Side-chain swaps in an antibody Fv against a Halorubrum protein adenylyltransferase

The target was a protein adenylyltransferase from Halorubrum, possibly a single domain of it. Its site was a mostly helical surface, with exposed hydrophobic side chains bordered by charged ones and a neighbouring strand.

Target sequence: MGSLTPKLEQEYPISELSIFGSYARGEQESDSDLDILVAFDKPVTLFDLVRLENELAEELGIEVNLVTKDSLKPRIETRVRDELVTV

Starting Fv: VH: QVQLQQSGPGLVKPSQTLSLTCGISGDSITNEYSYWNWLRQSPSRGLEWLGRTYVNQRWSNDYAVSMKSRITINPDTSRNQFSLQLNSVTPEDTAVYYCARLLYVDEGRGHFSFDVWGRGTLVTVSS VL: QSVLTQPPSASGTPGQRVTISCSGSSSNIGGRNVNWYQQVPGKPPKLLIYYINRRPSGVSDRFSGSKSGTSASLAISGLQSEDEADYYCEALDNKTMLMVFGGGTKLTVL

Predicted structure:
Amino acid sequence: MGSLTPKLEQEYPISELSIFGSYARGEQESDSDLDILVAFDKPVTLFDLVRLENELAEELGIEVNLVTKDSLKPRIETRVRDELVTV
Amino acid sequence: QVQLQQSGPGLVKPSQTLSLTCGISGDSITNEYSYWNWLRQSPSRGLEWLGRTYVNQRWSNDYAVSMKSRITINPDTSRNQFSLQLNSVTPEDTAVYYCARLLYVDEGRGHFSFDVWGRGTLVTVSS
Amino acid sequence: QSVLTQPPSASGTPGQRVTISCSGSSSNIGGRNVNWYQQVPGKPPKLLIYYINRRPSGVSDRFSGSKSGTSASLAISGLQSEDEADYYCEALDNKTMLMVFGGGTKLTVL
Repeated sequence: MGSLTPKLEQEYPISELSIFGSYARGEQESDSDLDILVAFDKPVTLFDLVRLENELAEELGIEVNLVTKDSLKPRIETRVRDELVTV
Repeated sequence: QVQLQQSGPGLVKPSQTLSLTCGISGDSITNEYSYWNWLRQSPSRGLEWLGRTYVNQRWSNDYAVSMKSRITINPDTSRNQFSLQLNSVTPEDTAVYYCARLLYVDEGRGHFSFDVWGRGTLVTVSS
Repeated sequence: QSVLTQPPSASGTPGQRVTISCSGSSSNIGGRNVNWYQQVPGKPPKLLIYYINRRPSGVSDRFSGSKSGTSASLAISGLQSEDEADYYCEALDNKTMLMVFGGGTKLTVL
């Protein structure tokens, strides 16, 4: 995760990148998706989101579910914020 | 139901500009999840993506690398339609031209597919 | 040349199972945004399978999709005469974010 962040920040205007869900809680199973919360300091396209998600999955060798900060619902957002592991 | 209505001439002379229009009903051309595309199909080249126009805060266009020097796709929000212009055509540009909606869907993973197509317009480039 | 490689033709008899392959690369099929279209002669393409293996409403469960590495496959079970059509695979290229197509496969039902 740490070695990936500088490369990704050159390609995407990422302002935050964090892990949540089962991986953040240490409850992941072998088929668990890695849940990643991302924020951007400039607008990106839906194509950019799909590409970033795929690049993370390839680099990490596991399935990745990429979620933007703006797409979180208020009540779910509070729970996710409490479990974030910054990368 | 979303429908696409194509119009434009079926015969174009070499070196001239091919021009087609695609009208949209049942969706808005400014829908943030909809991407408005032109494709073409010929026996020699099969199905070939040409380009798209869409709204991402502002109007954006993407074109196939092979087409960038000759192609323009313009949206018209007041008429809810978009156009194709292909300059300097040759007989190699003879094809059935389709407009299509590329739709973004998030069912756990975001993805794109062409879920609505126009009926197609045969354009023949001949002197 | 099409970016994705499909066999130019396939055939089967009614009731059989037929598969159509689609070969690509890590940047396109490997990115998992893989779709299939059915084109009956004289009509535009119709979305048949999206995102590797999902079916739109109204598409028979006789159609199924799969992917292994950089190759995708469309399977048609219980072949019927109305399945005679051209079939195209398509993918989003993750390096360019452009759509790429296969050359198409003409399915003949004997």

Numbering runs sequentially along each chain, not by an antibody scheme. Binder residues are marked heavy or light, and all others belong to the target. At the start, the antibody's loops surrounded L46, F47 and V50, with polar contacts reaching N54 and E63. Structures and outcomes alike came from computation, not from measurement.

Round 1. Heavy R52→Y, heavy R109→E and heavy F112→L were tried together. Heavy R52 had rested on F47, heavy R109 had touched E53 and bonded to E63 and the V64 backbone, and heavy F112 had covered L46, F47 and V50. The result was a large predicted loss, with no reliable placement of the binder. Putting glutamate near E63 plausibly turned attraction into repulsion, though that swap was not isolated.

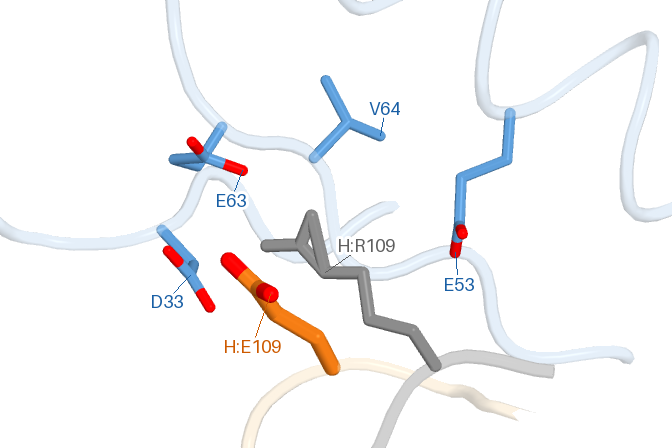
Heavy R109→E, with the old side chain in gray, the new one in orange, and target D33, E53, E63 and V64 in blue. Here and below, any dashes link polar atoms that lie close in one sampled model; the discussion ignores those that don't recur across predictions.

Round 2. The swaps were heavy Y33→F, heavy Y35→R and heavy G110→T. Both tyrosines had leaned on L46, heavy Y35 also on F47, while the glycine had grazed V50. The variant ranked far lower, and its pose was uncertain. A charge against the hydrophobic patch was one possible cause.

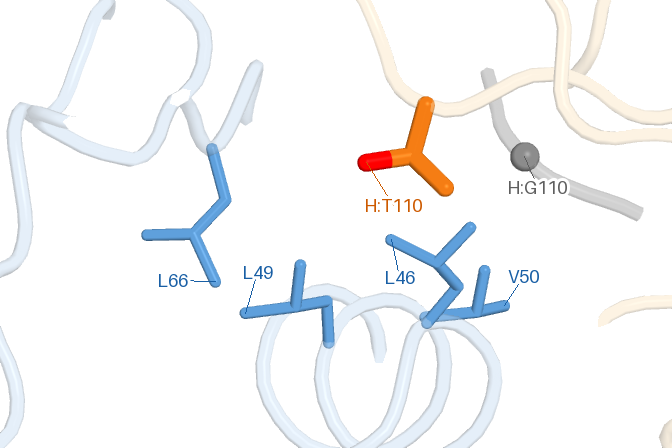
Heavy G110→T near target L46, L49, V50 and L66.

Round 3. Heavy R52→S alone shortened the CDR-H2 arginine that lay against F47. This was predicted to weaken binding, and no dependable pose emerged. Arginine's long chain and flat guanidinium group can cover an aromatic ring, which serine was probably too short to do.

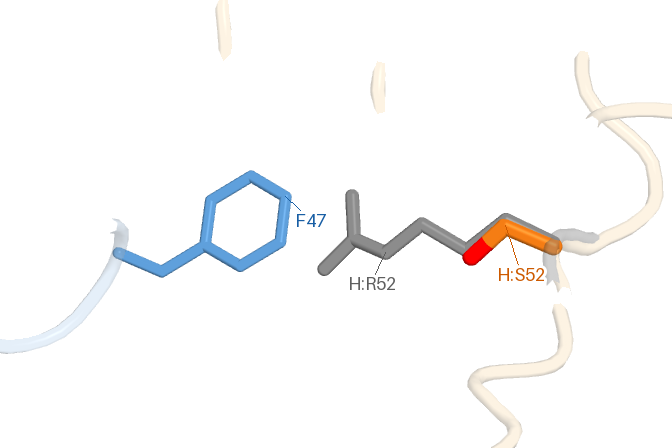
Heavy R52→S beside target F47, with the variant laid onto the earlier pose.

Round 4. Heavy Y104→F removed the hydroxyl from a CDR-H3 ring that touched L46. The ranking was essentially unchanged, and the starting design remained the current lead. Phenylalanine still met L46, suggesting that the ring made the contact and the hydroxyl added little.

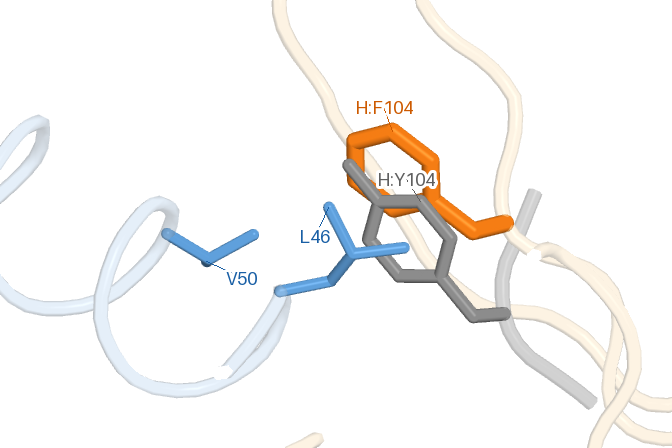
Heavy Y104→F beside target L46 and V50.

Round 5. Heavy Y33→L, heavy R52→I and light K95→Y replaced residues that had contacted L46, F47 and, faintly, R51, respectively. A large predicted loss followed, leaving no trustworthy contacts to inspect. Removing heavy R52 probably contributed, as in round 3, and the other swaps may have deepened the drop.

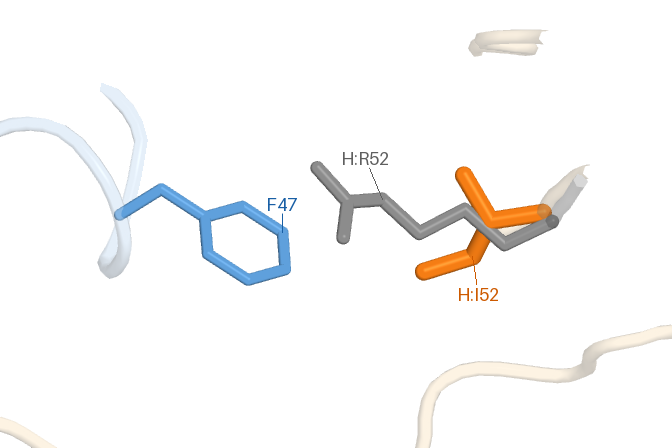
Heavy R52→I next to target F47, with the variant overlaid on the earlier pose.

Round 6. Heavy Y35→R was combined with heavy L102→F and light R32→I. The tyrosine had covered L46 and F47, the leucine had met F47, and light R32 had formed a salt bridge with E63. The design ranked far lower and could not be placed with confidence. Burying a charge, crowding F47 and removing the salt bridge were all possible explanations.

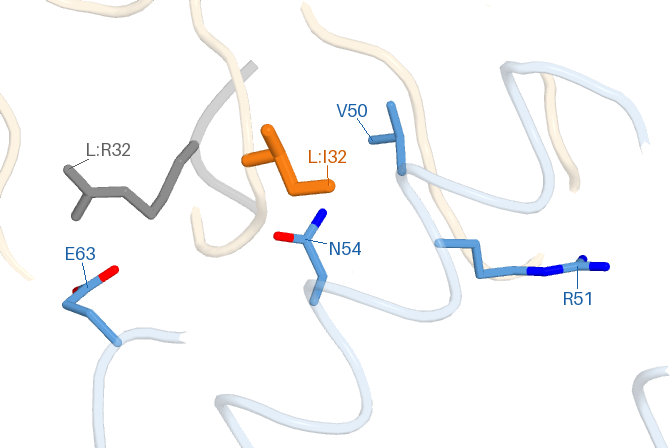
Light R32→I with target V50, R51, N54 and E63, the variant laid onto the earlier pose.

Round 7. Light M97→Q changed a CDR-L3 residue that sat against F47 and R51. The swap was predicted to strengthen binding, and this design became the current lead. Glutamine kept that packing and added hydrogen bonds to D48 and the F47 backbone. An amide of similar length apparently suited this boundary between hydrophobic and polar surface.

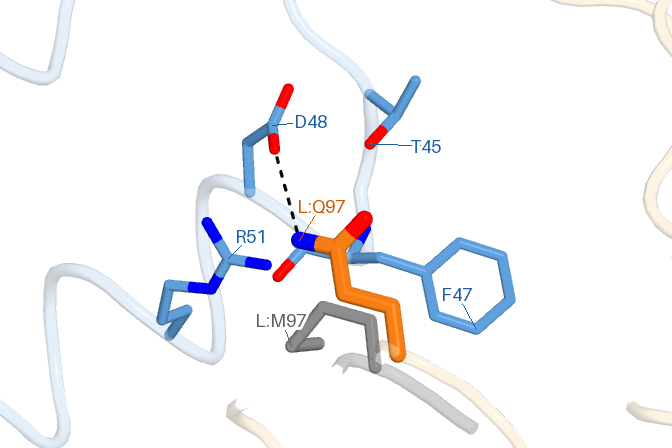
Light M97→Q among target T45, F47, D48 and R51.

Round 8. Next came heavy R52→K, heavy G110→N and light N94→S. The arginine had covered F47, the glycine had brushed V50 and E53, and light N94 had held R51 through packing and a backbone hydrogen bond. The variant ranked lower than the current lead. Lysine still reached F47, and heavy N110 gained hydrogen bonds to E53 and the L66 backbone. However, the bond to R51 disappeared, as did contacts of heavy N56 with T45, heavy L102 with F47 and light G31 with N54. Those losses may have outweighed the additions.

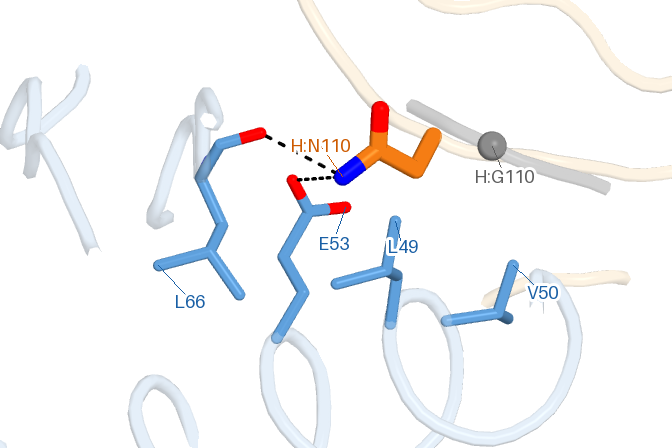
Heavy G110→N facing target L49, V50, E53 and L66.

Round 9. Heavy N56→H and light K95→N accompanied the reversion light Q97→M. Heavy N56 had touched T45, light K95 had made a backbone hydrogen bond to R51, and light Q97 had bonded to F47 and D48. The outcome was a predicted loss. Histidine found the V44 backbone, but the hydrogen bonds from both light positions vanished, which likely cost more.

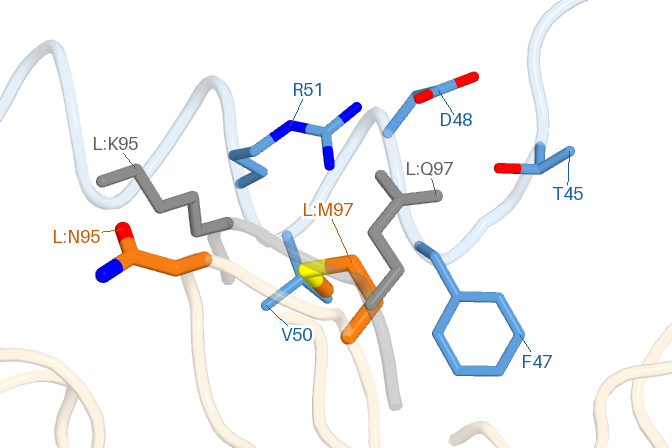
Light Q97→M and light K95→N near target T45, F47, D48 and R51.

Round 10. Light Q97→M, again replacing the partner of F47 and D48, was joined by heavy Q57→S and heavy W59→S. Heavy Q57 had rested on P43, while the tryptophan had no lasting contact. The variant ranked about level with the current lead and was not kept. Methionine lost the glutamine's hydrogen bonds, and some heavy contacts with P43, T45 and L46 lapsed. Meanwhile heavy Y104 reached V50 and the heavy G110 backbone bonded to E53, perhaps compensating.

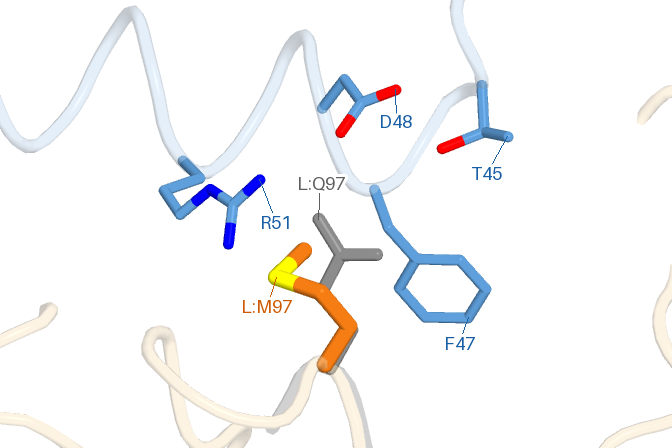
Light Q97→M beside target T45, F47, D48 and R51.

Round 11. Heavy Q57→E, heavy L102→I and heavy Y104→N altered residues lying against P43, F47 and L46, respectively. Together they were predicted to weaken binding greatly, and the pose was unresolved. Trading the ring over L46 for a small polar group was a plausible cause, though not separable from the other swaps.

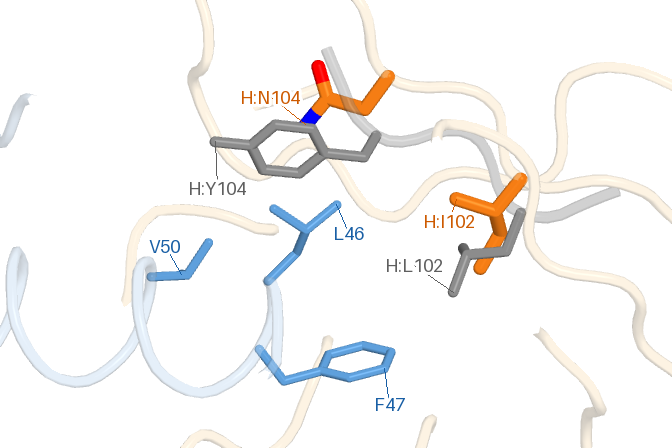
Heavy Y104→N and heavy L102→I near target L46, F47 and V50, with the variant overlaid on the earlier pose.

Round 12. The swaps were heavy N56→S, heavy Y104→F and heavy G110→L. Asparagine had met T45, tyrosine had met L46, and glycine had only skimmed V50 and E53. This design ranked higher and became the current lead. Leucine settled among L49, V50, E53 and L66, its backbone bonding to E53, and phenylalanine covered L46 and V50. Serine hardly reached T45, and light K95 and light Q97 lost contacts with R51. Since heavy Y104→F had been neutral alone, leucine filling a hydrophobic hollow seemed the likeliest explanation, although this round did not isolate it.

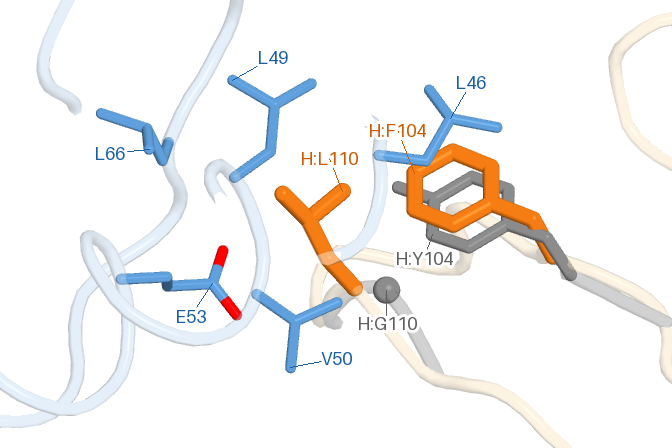
Heavy G110→L and heavy Y104→F with target L46, L49, V50, E53 and L66.

Round 13. Heavy E32→F, heavy F104→N and light Q97→L went in together. The glutamate had grazed L46, heavy F104 had covered L46 and V50, and the glutamine had touched F47 and bonded to D48. The predicted loss was large. The binder shifted, with both new heavy residues on L46 and light L97 on F47, V50 and R51. Heavy Y35 and heavy Y54 gained contacts, but heavy L102 left F47 and heavy R109 lost its salt bridge to E63. Extra hydrophobic contact apparently could not replace the polar anchors.

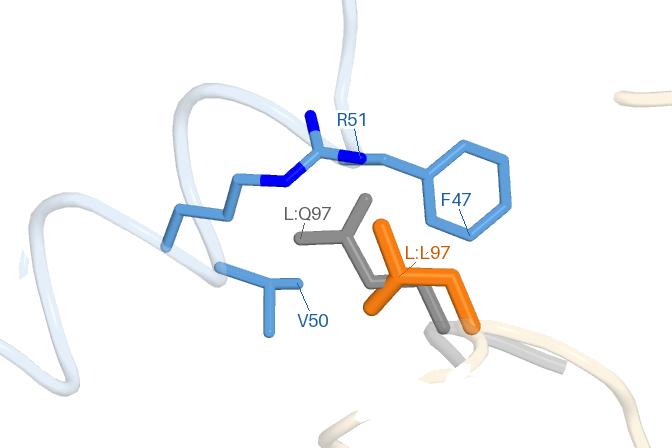
Light Q97→L near target F47, V50 and R51, with the old binder laid onto the new pose.

Round 14. Heavy D106→S and heavy S113→I were combined with light N94→E. The aspartate had scarcely reached N65, heavy S113 had no persistent contact, and light N94 had held R51. A predicted gain made this the current lead. Glutamate kept the packing and backbone bond to R51 and added a hydrogen bond to N54. Elsewhere, the heavy R109 backbone bonded to N65 and light Q97 to T45, while heavy F104 left V50. Glutamate's reach may have helped, but the heavy swaps, which made no stable target contact, could have acted by reshaping CDR-H3.

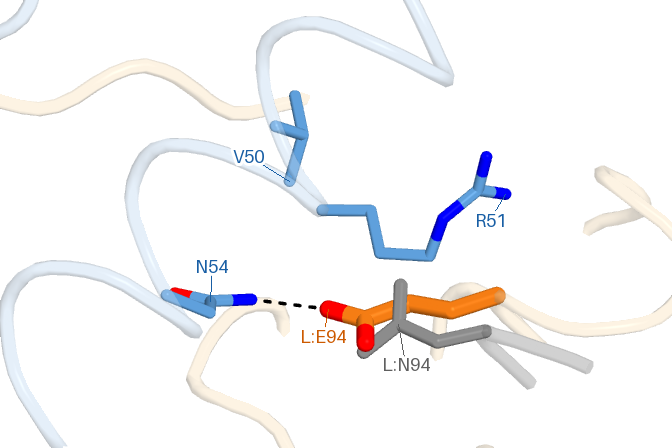
Light N94→E beside target V50, R51 and N54.

Round 15. Heavy L110→V alone trimmed the side chain lodged against L49, E53 and L66. The variant ranked far lower. Valine touched V50 and E53 and kept the backbone bond to E53, but no longer reached L49 or L66. The bonds from heavy R109 to N65 and light Q97 to T45 also went. This position seemed to need leucine's length as well as its hydrophobicity.

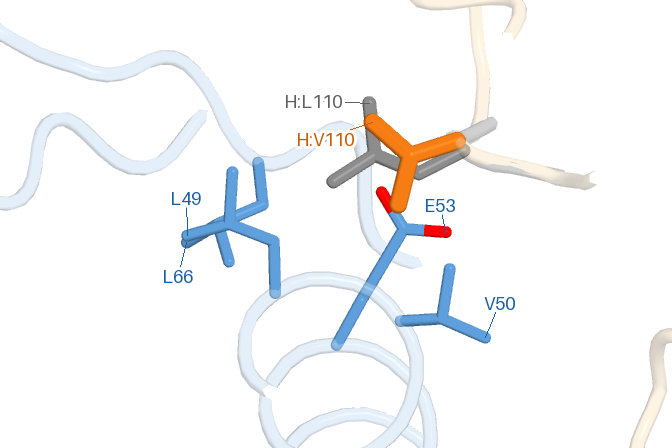
Heavy L110→V facing target L49, V50, E53 and L66.

Round 16. This round made heavy E107→S, heavy F112→T and light E94→D. Heavy E107 had no regular partner, heavy F112 had spanned L46, F47 and V50, and light E94 had engaged R51 and N54. The swaps were predicted to weaken binding sharply. Threonine only brushed F47, while aspartate held R51 but missed N54. Light R32 also left N54, and light Q97 lost T45. Uncovering the hydrophobic patch probably mattered, with the shorter acid possibly adding to the cost.

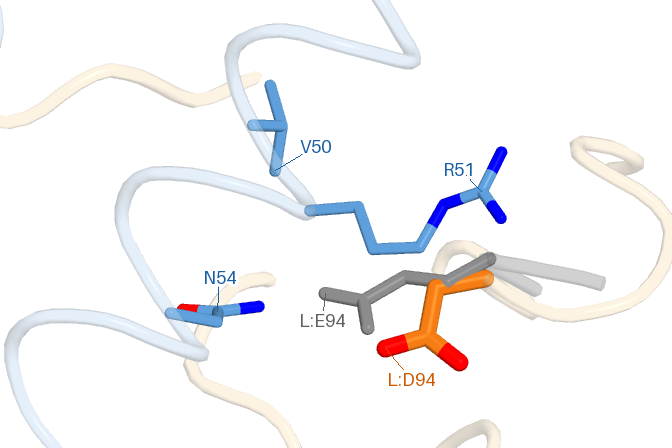
Light E94→D near target V50, R51 and N54.

Round 17. The reversions heavy F104→Y and light E94→N came with light K95→N. Phenylalanine had touched L46, glutamate had engaged R51 and N54, and lysine had no enduring contact. The result was a predicted loss, and the current lead stood. Tyrosine met L46 and V50, light N95 grazed R51, and light N94 held R51 without bonding to N54. The bonds from heavy R109 to N65 and light Q97 to T45 disappeared too. This fitted a role for glutamate's reach without proving it.

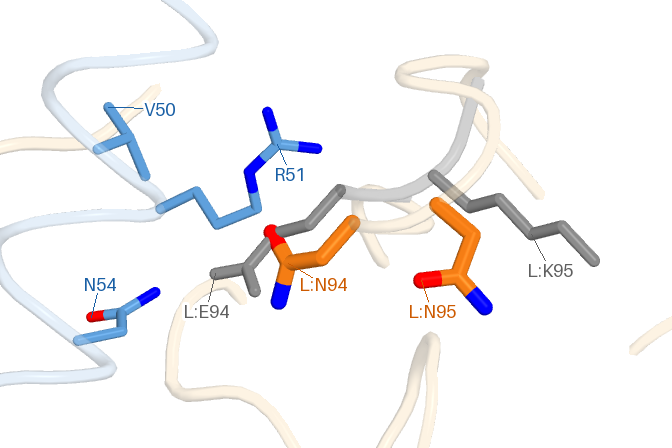
Light E94→N and light K95→N beside target V50, R51 and N54.

The best design overall came from round 14. It carried heavy N56→S, Y104→F, D106→S, G110→L and S113→I, with light N94→E and M97→Q. It ranked far higher than the start, and its interface was predicted with confidence.

Final Fv: VH: QVQLQQSGPGLVKPSQTLSLTCGISGDSITNEYSYWNWLRQSPSRGLEWLGRTYVSQRWSNDYAVSMKSRITINPDTSRNQFSLQLNSVTPEDTAVYYCARLLFVSEGRLHFIFDVWGRGTLVTVSS VL: QSVLTQPPSASGTPGQRVTISCSGSSSNIGGRNVNWYQQVPGKPPKLLIYYINRRPSGVSDRFSGSKSGTSASLAISGLQSEDEADYYCEALDEKTQLMVFGGGTKLTVL

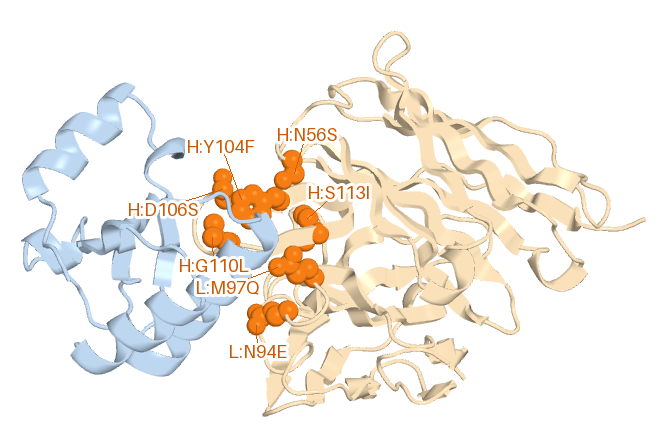
The whole final complex, with the target in pale blue, the binder in pale orange and side chains that differ from the start as orange spheres.

The predictions favored a binder that covered L46, F47 and V50 with rings and aliphatic side chains: heavy Y35, heavy L102, heavy F112, light L92, and either phenylalanine or tyrosine at heavy 104. They also favored a long arginine at heavy 52 against F47, and a leucine at heavy 110 reaching L49 and L66. Around that core, they preferred long polar side chains. Heavy R109 paired with D33 and E63, light R32 paired with E58 and E63, light Q97 bonded to T45 and D48, and light E94 engaged R51 and N54.

Single swaps supported the choices at heavy 52, heavy 110 and light 97, and showed that either ring served at heavy 104. The other preferences were inferred from contacts and combined swaps. On that evidence, the predictions argued against shortening heavy 52 or heavy 110, replacing the core's rings with small or charged residues, and removing the arginines that faced the acidic rim.